The target is the ParE toxin of the type II toxin-antitoxin system parDE from Cyclonatronum.

Target sequence (residues unprefixed): MRVTFQPAAQKEMFESVAYYEQKDHGLGSKFLYEIDSTLSLISAYPESGTLLNAYARRVLLKGFPFGVVYRIYNNQIVILAIMHLRRKPNYWVKRS

Starting antibody Fv (heavy chain H:, light chain L:, each numbered sequentially): VH: EVQLVESGGGLVQPGGSLRLSCAASGYAFEIYSMNWVRQAPGKGLEWVGDIDTDDGTTNYNQNFKDRFTISRDKSKNTAYLQMNSLRAEDTAVYYCARPLGFVPPYEALRYWGQGTLVTVSS VL: DIQMTQSPSSLSASVGDRVTITCRASESLDYEGNDALNWFQQKPGKAPKLLIYSAYILDSGVPSRFSGSGSGTDFTLTISSLQPEDFATYYCHQSLRTPWAFGQGTKVEIK

This is the structural model for those sequences.
Amino acid sequence: MRVTFQPAAQKEMFESVAYYEQKDHGLGSKFLYEIDSTLSLISAYPESGTLLNAYARRVLLKGFPFGVVYRIYNNQIVILAIMHLRRKPNYWVKRS
Amino acid sequence: EVQLVESGGGLVQPGGSLRLSCAASGYAFEIYSMNWVRQAPGKGLEWVGDIDTDDGTTNYNQNFKDRFTISRDKSKNTAYLQMNSLRAEDTAVYYCARPLGFVPPYEALRYWGQGTLVTVSS
Amino acid sequence: DIQMTQSPSSLSASVGDRVTITCRASESLDYEGNDALNWFQQKPGKAPKLLIYSAYILDSGVPSRFSGSGSGTDFTLTISSLQPEDFATYYCHQSLRTPWAFGQGTKVEIK
Repeated sequence: MRVTFQPAAQKEMFESVAYYEQKDHGLGSKFLYEIDSTLSLISAYPESGTLLNAYARRVLLKGFPFGVVYRIYNNQIVILAIMHLRRKPNYWVKRS
Repeated sequence: EVQLVESGGGLVQPGGSLRLSCAASGYAFEIYSMNWVRQAPGKGLEWVGDIDTDDGTTNYNQNFKDRFTISRDKSKNTAYLQMNSLRAEDTAVYYCARPLGFVPPYEALRYWGQGTLVTVSS
Repeated sequence: DIQMTQSPSSLSASVGDRVTITCRASESLDYEGNDALNWFQQKPGKAPKLLIYSAYILDSGVPSRFSGSGSGTDFTLTISSLQPEDFATYYCHQSLRTPWAFGQGTKVEIK
């Protein structure tokens, strides 16, 4: 199942990776590897994420205060947000 | 753990054909593209092409466009490089490689097989 | 197509030296504020090893003596204090647009 990023989610990913890499060399890579692991889980078990509304689910990243917010649409995993958990719970809901 | 294993290399005469395989494991095969990269003895790295493993869309280095074909079998988590009309200059180690991510700044080829040698000689 | 040019083609250095390798792309490698420029190390008989991606991000397990800098069309790989295991060939690579391309390589040899 193909993975696609909404533009705002892609920007969130770029910003979070830059933040962690500036904090510690190689920490940005560790963050990305955890995203990769999470996407593999979603691909194998699309319904494993916590349902947030009628269509969106979330899986938490291990070791980082982030969640991957996604939906399944047209046999694709569509990433709606790379969400820091201290943000407002529904800021992403207009992304589709 | 991500693993890539190439096979199918060997000795072939000029004008011959050979099909290489890249068996992938340890990840969701359809999420990431698969790339073929070759290296002639004593030479640099040369990108051969790639395939979108989900929909089968391919891109090629123009040097190979009519002789080499990339394909995949999703049920076997395997990508293929079909090489036809082989020439001596095609003698190289052929690698398959998978990107780290799926947006350009993160599509660095992080995972490589050990390579398979193709020798084109009379 | 994007051409990648490395400099120098080879260099000789001693353990402890600071080494710099440059890479120039024929077009900007910027993708929405991040550069699609990667660095690899290769030793004889081995597959290439990713060192740095997105111009500056160190891959997991790569020693911190390696760093990347630059943007747009001009990029640099730096080894701050060369170690015996760093004698290898180094390649830059662009992942912005197919056909992807490698630089011609820079061989780092013992002086």

All structures and binding outcomes here are computed predictions, not measurements.

## Mutant 1

Q: L:Glu32, in CDR-L1, hydrogen-bonds to the target's Gln10. What does L:E32D do to the incumbent, the best design so far?

A: It is predicted to be tolerated, without gain, so the starting design stays. The shorter acid only grazes Gln10 and Phe14, suggesting that the hydrogen bond matters little.

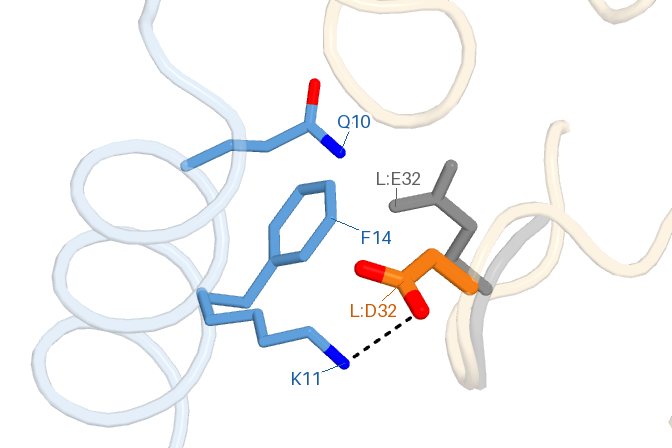
L:E32D beside Gln10, Lys11 and Phe14, with the old side chain gray, the new one orange and target residues blue. These views use one predicted model apiece and draw its polar contacts as dashes; the description keeps to bonds found in a majority of the models.

## Mutant 2

Q: H:Asp54, in CDR-H2, brushes Met1 and Arg2. How does H:D54E fare?

A: Predicted affinity decreases, and the mutation is dropped. The longer glutamate rests on Met1 and hydrogen-bonds to its backbone, so the contacts do not explain the loss.

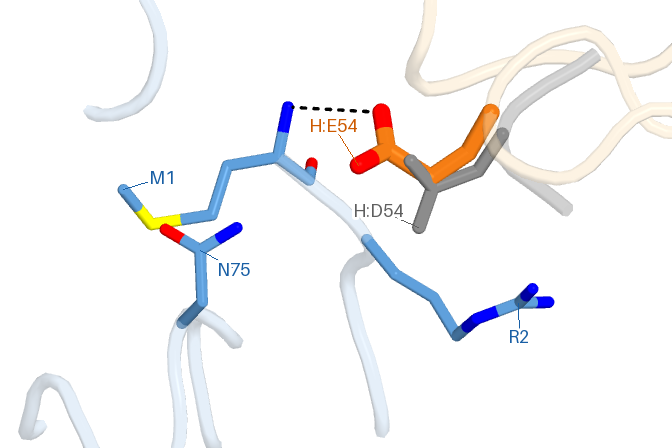
H:D54E with Met1, Arg2 and Asn75.

## Mutant 3

Q: H:Arg110 (CDR-H3) and L:Asp59 (CDR-L2) hydrogen-bond to Tyr33, which H:Tyr111 (CDR-H3) skims. What follows from H:R110F + H:Y111V + L:D59E?

A: The set is predicted to impair binding severely and is discarded. The antibody cannot be placed reliably on the target. Disturbing the polar partners of Tyr33 may be responsible, but no mutation can be singled out.

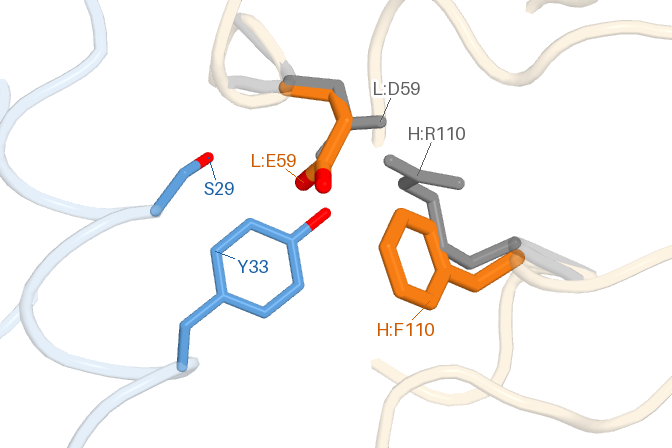
L:D59E and H:R110F, laid onto the incumbent's pose, with Ser29 and Tyr33.

## Mutant 4

Q: H:Phe102, in CDR-H3, lies against Val3, Phe5 and Leu39. What is the effect of H:F102L?

A: The modelled interface deteriorates, so phenylalanine stays. Leucine keeps Val3 and Phe5, loses Leu39 and gains a backbone hydrogen bond to Gln10. The pose shifts, with H:Leu100 leaving Tyr33 and H:Val103 leaving Phe14. That rearrangement may cost more than the new contacts repay.

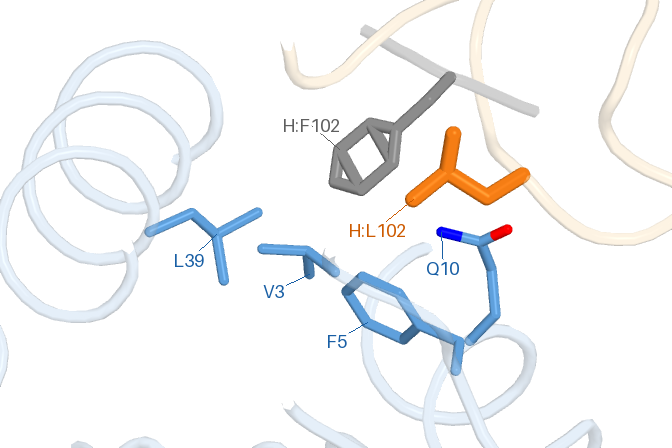
H:F102L with Val3, Phe5, Gln10 and Leu39.

## Mutant 5

Q: L:Asn34, in CDR-L1, rests on Phe14. What happens with L:N34Q?

A: Predicted affinity decreases sharply, and asparagine is retained. No trustworthy pose emerges, leaving no contacts to explain why an extra methylene costs so much.

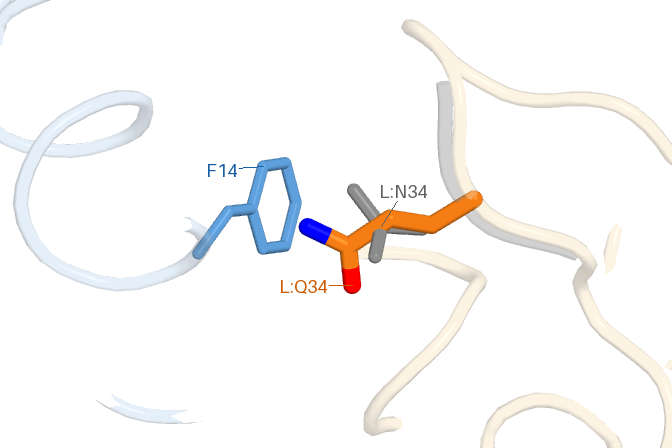
L:N34Q, laid onto the incumbent's pose, beside Phe14.

## Mutant 6

Q: H:Tyr106, in CDR-H3, nestles among Met13, Phe14, Val17 and Leu32. What does H:Y106F do?

A: It is predicted to diminish binding and is not kept. Phenylalanine touches the same residues, so the contacts offer no reason. The hydroxyl might help shape the loop.

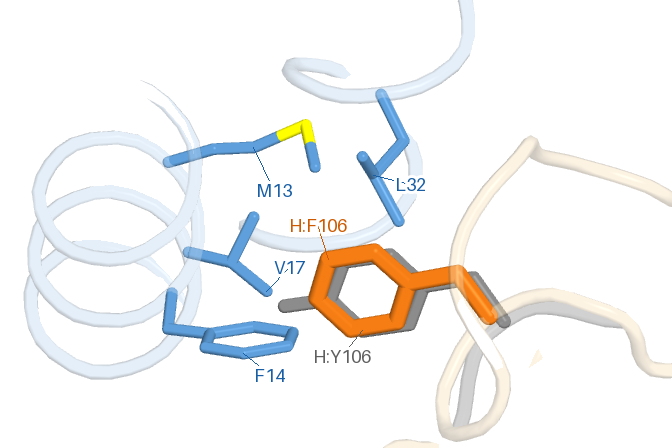
H:Y106F among Met13, Phe14, Val17 and Leu32.

## Mutant 7

Q: H:Ile31 (CDR-H1) contacts Val3, Leu39 and Ser43, H:Leu100 (CDR-H3) contacts Tyr33, and L:Tyr56 (CDR-L2) contacts Glu21. How does H:I31T + H:L100Y + L:Y56R compare?

A: Predicted affinity is about level, and the incumbent stands. H:Thr31 trades hydrophobic packing for a hydrogen bond to Ser43. H:Tyr100 spreads over Leu32, Tyr33 and Asp36 and bonds to the Tyr33 backbone, while H:Arg110 loses its bond to Tyr33. L:Arg56 finds no lasting partner, despite the nearby acidic Glu21. Gains and losses may cancel.

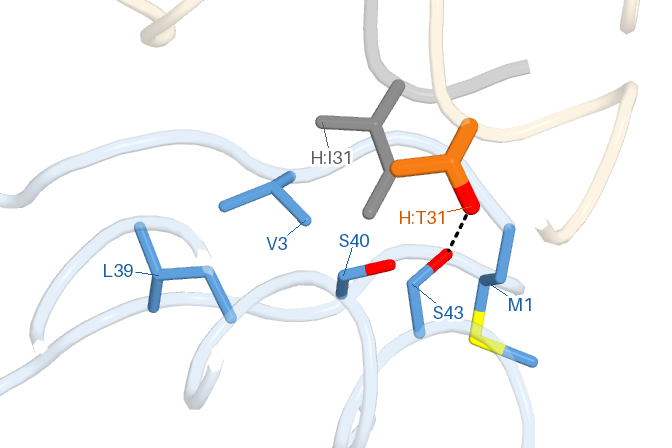
H:I31T with Met1, Val3, Leu39, Ser40 and Ser43.

## Mutant 8

Q: H:Val103, in CDR-H3, sits against Gln10 and Phe14. What comes of H:V103W?

A: It is predicted to boost binding, and this mutant becomes the incumbent. Tryptophan keeps those neighbours and also reaches Phe5 and Met13. Covering this hydrophobic surface with a broad ring probably outweighs the contacts lost elsewhere, including H:Tyr106 with Met13 and L:Asn34 with Phe14.

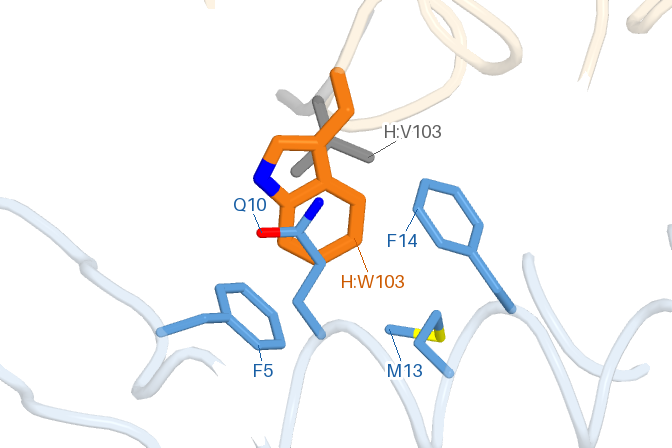
H:V103W with Phe5, Gln10, Met13 and Phe14.

## Mutant 9

Q: H:Trp103 now covers Phe5, Gln10, Met13 and Phe14, while H:Gly101 (CDR-H3) and L:Trp100 (CDR-L3) have no stable target contact. What does H:G101L + H:W103V + L:W100F do?

A: The modelled interface improves, and all three mutations carry forward. H:Leu101 meets Phe5, Met13 and Asp36. With valine back at H:103, H:Tyr106 regains Met13 and L:Asn34 regains Phe14. Leucine plausibly covers the same hydrophobic patch without displacing these neighbours. L:Phe100 stays off the target, though an indirect contribution cannot be excluded.

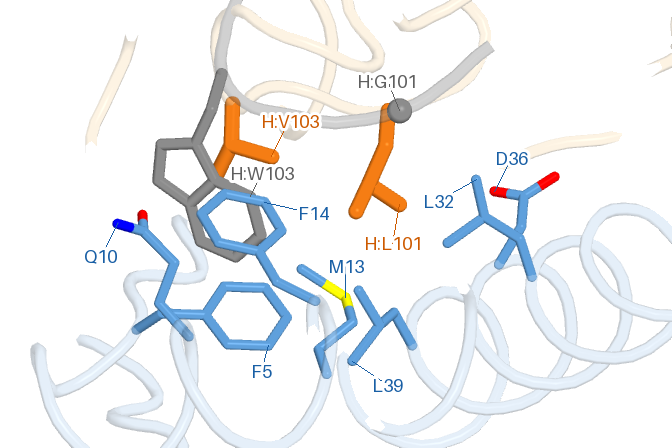
H:W103V and H:G101L with Phe5, Gln10, Met13, Phe14, Leu32, Asp36 and Leu39.

## Mutant 10

Q: H:Asp52 and H:Asp55, in CDR-H2, form salt bridges with Arg2, and H:Val103 touches Gln10 and Phe14. What about H:D52E + H:D55S + H:V103T?

A: The combination is predicted to be tolerated but does not displace the incumbent. Both salt bridges vanish, while H:Thr103 hydrogen-bonds to Gln10 and stays on Phe14. Either those bridges contribute little or the threonine compensates.

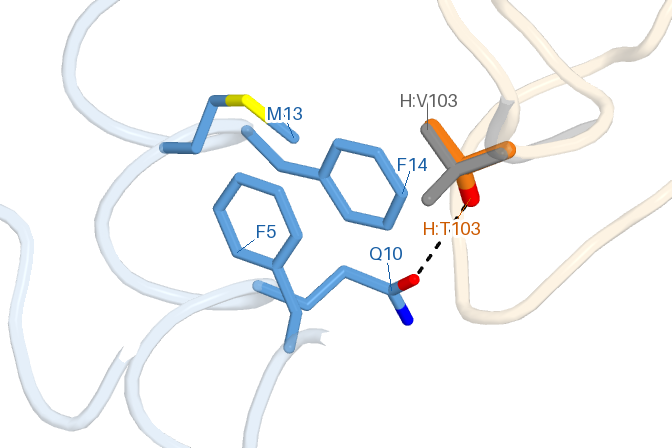
H:V103T with Phe5, Gln10, Met13 and Phe14.

## Mutant 11

Q: H:Glu30 (CDR-H1) hydrogen-bonds to Ser43 and the Met1 backbone, H:Leu101 contacts Phe5, Met13 and Asp36, and L:Asp59 bonds to Tyr33. How does H:E30Q + H:L101W + L:D59G fare?

A: It is predicted to be highly damaging and is rejected. H:Gln30 keeps its hydrogen bonds, but L:Gly59 has no side chain to bond with Tyr33. H:Trp101 extends to Leu32, Ile35 and Leu39, while H:Phe102 loses Val3 and CDR-L1 loses its packing on Phe14. Crowding by tryptophan, the missing aspartate, or both could be the cause.

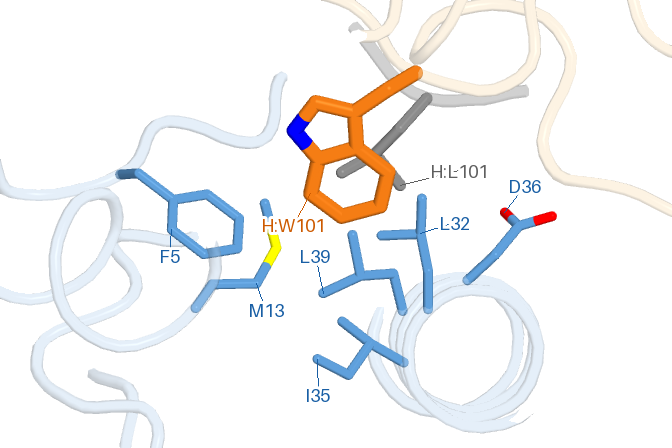
H:L101W with Phe5, Met13, Leu32, Ile35, Asp36 and Leu39.

## Mutant 12

Q: L:Asn34 contacts Phe14. In CDR-L2, L:Leu58 touches His25 and makes backbone hydrogen bonds to Glu21 and Ser29, and L:Ser60 touches Tyr33. What results from L:N34M + L:L58V + L:S60R?

A: Predicted affinity hardly moves, so the incumbent remains. The new residues largely keep the old partners, although L:Val58 loses the Glu21 bond. Methionine suits the nonpolar face of Phe14, and its acceptance here suggests that length alone does not explain the result for L:N34Q.

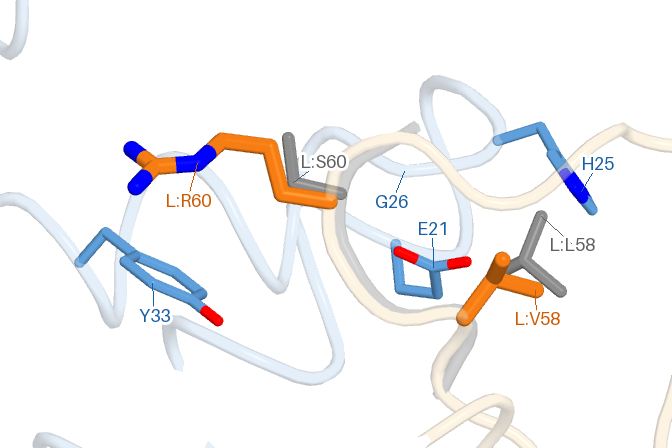
L:L58V and L:S60R with Glu21, His25, Gly26 and Tyr33.

## Mutant 13

Q: H:Tyr32 (CDR-H1) hydrogen-bonds to Asp36, H:Tyr106 contacts Met13, Phe14, Val17 and Leu32, and L:Leu58 meets Glu21, His25 and Ser29. What does H:Y32G + H:Y106A + L:L58W do?

A: These mutations are predicted to impair binding and are left behind. H:Gly32 loses Asp36, H:Ala106 reaches only Phe14, and L:Trp58 lies on Glu21 and His25 but lacks the Glu21 backbone bond. Removing the tyrosines probably leaves gaps, though their separate effects are unknown.

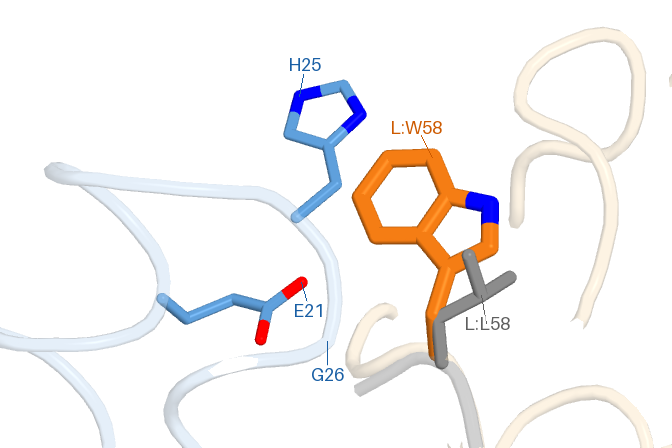
L:L58W with Glu21, His25 and Gly26.

## Mutant 14

Q: H:Ile31 contacts Val3 and Leu39, H:Asp55 pairs with Arg2, and L:Ser60 touches Tyr33. How does H:I31L + H:D55N + L:S60N compare?

A: The modelled interface is essentially as good as before, and nothing is adopted. H:Leu31 keeps Val3 and swaps Leu39 for Ser43, while L:Asn60 stays on Tyr33. Neutral H:Asn55 only brushes Arg2, again suggesting that this salt bridge is dispensable.

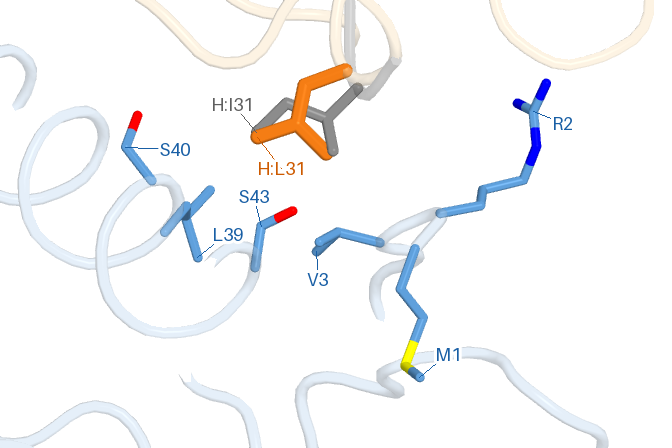
H:I31L with Met1, Arg2, Val3, Leu39, Ser40 and Ser43.

## Mutant 15

Q: H:Glu30 engages Met1 and Ser43, H:Phe102 contacts Val3, Phe5 and Leu39, and L:Ile57 (CDR-L2) touches Glu21. What follows from H:E30D + H:F102K + L:I57L?

A: The set is predicted to be neutral and is not taken up. H:Asp30 keeps only the Met1 backbone bond, and H:Lys102 gives up the hydrophobic contacts and brings a positive charge near Arg2. New packing, of L:Leu57 on Val17, H:Leu101 on Leu32 and H:Val103 on Phe5, may offset this, but the contacts do not fully explain the tolerance.

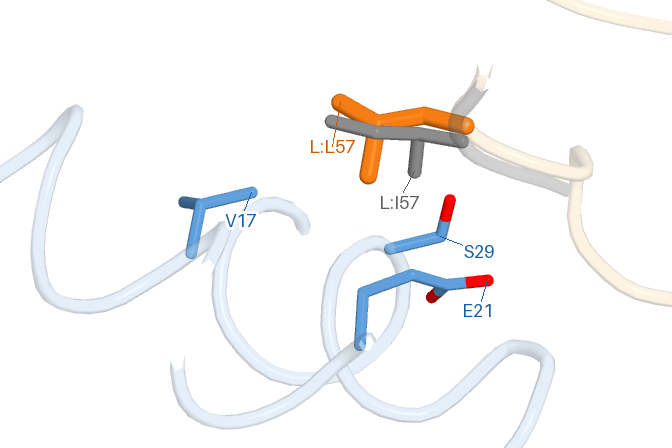
L:I57L with Val17, Glu21 and Ser29.

## The overall best

Mutant 9 is the best design. It differs from the start by H:G101L + L:W100F, and its predicted affinity is much higher, with a confidently modelled interface.

Final sequence: VH: EVQLVESGGGLVQPGGSLRLSCAASGYAFEIYSMNWVRQAPGKGLEWVGDIDTDDGTTNYNQNFKDRFTISRDKSKNTAYLQMNSLRAEDTAVYYCARPLLFVPPYEALRYWGQGTLVTVSS VL: DIQMTQSPSSLSASVGDRVTITCRASESLDYEGNDALNWFQQKPGKAPKLLIYSAYILDSGVPSRFSGSGSGTDFTLTISSLQPEDFATYYCHQSLRTPFAFGQGTKVEIK

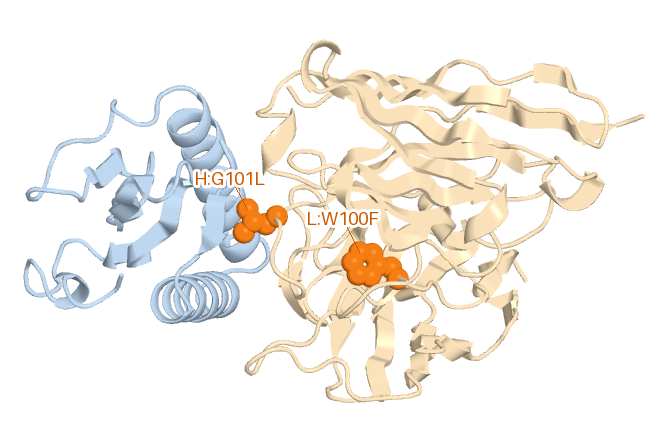
The final complex, with the target pale blue, the antibody pale orange and side chains that differ from the start as orange spheres.

## What the target wants

The predictions favor hydrophobic cover of Phe5, Met13, Phe14, Val17 and Leu32, supplied mainly by CDR-H3. Both improvements put a side chain on Phe5 and Met13, and the best arrangement has leucine at H:101 beside valine at H:103. Tyrosine is preferred at H:106. At H:102, phenylalanine covers Val3, Phe5 and Leu39 and outperforms leucine, though lysine passes in one combination.

Around this core, the best model gives Asp36 polar partners in H:Tyr32 and H:Arg98, and Tyr33 hydrogen bonds from L:Asp59 and H:Arg110. Both mutants that alter L:Asp59 fare far worse, although each carries other mutations. H:31, H:55, L:32 and L:60 appear more forgiving.

The predictions argue against glutamine at L:34, glutamate at H:54 and, less certainly, tryptophan at H:101. Extra contacts alone do not ensure better predicted binding, especially when neighbouring residues lose theirs.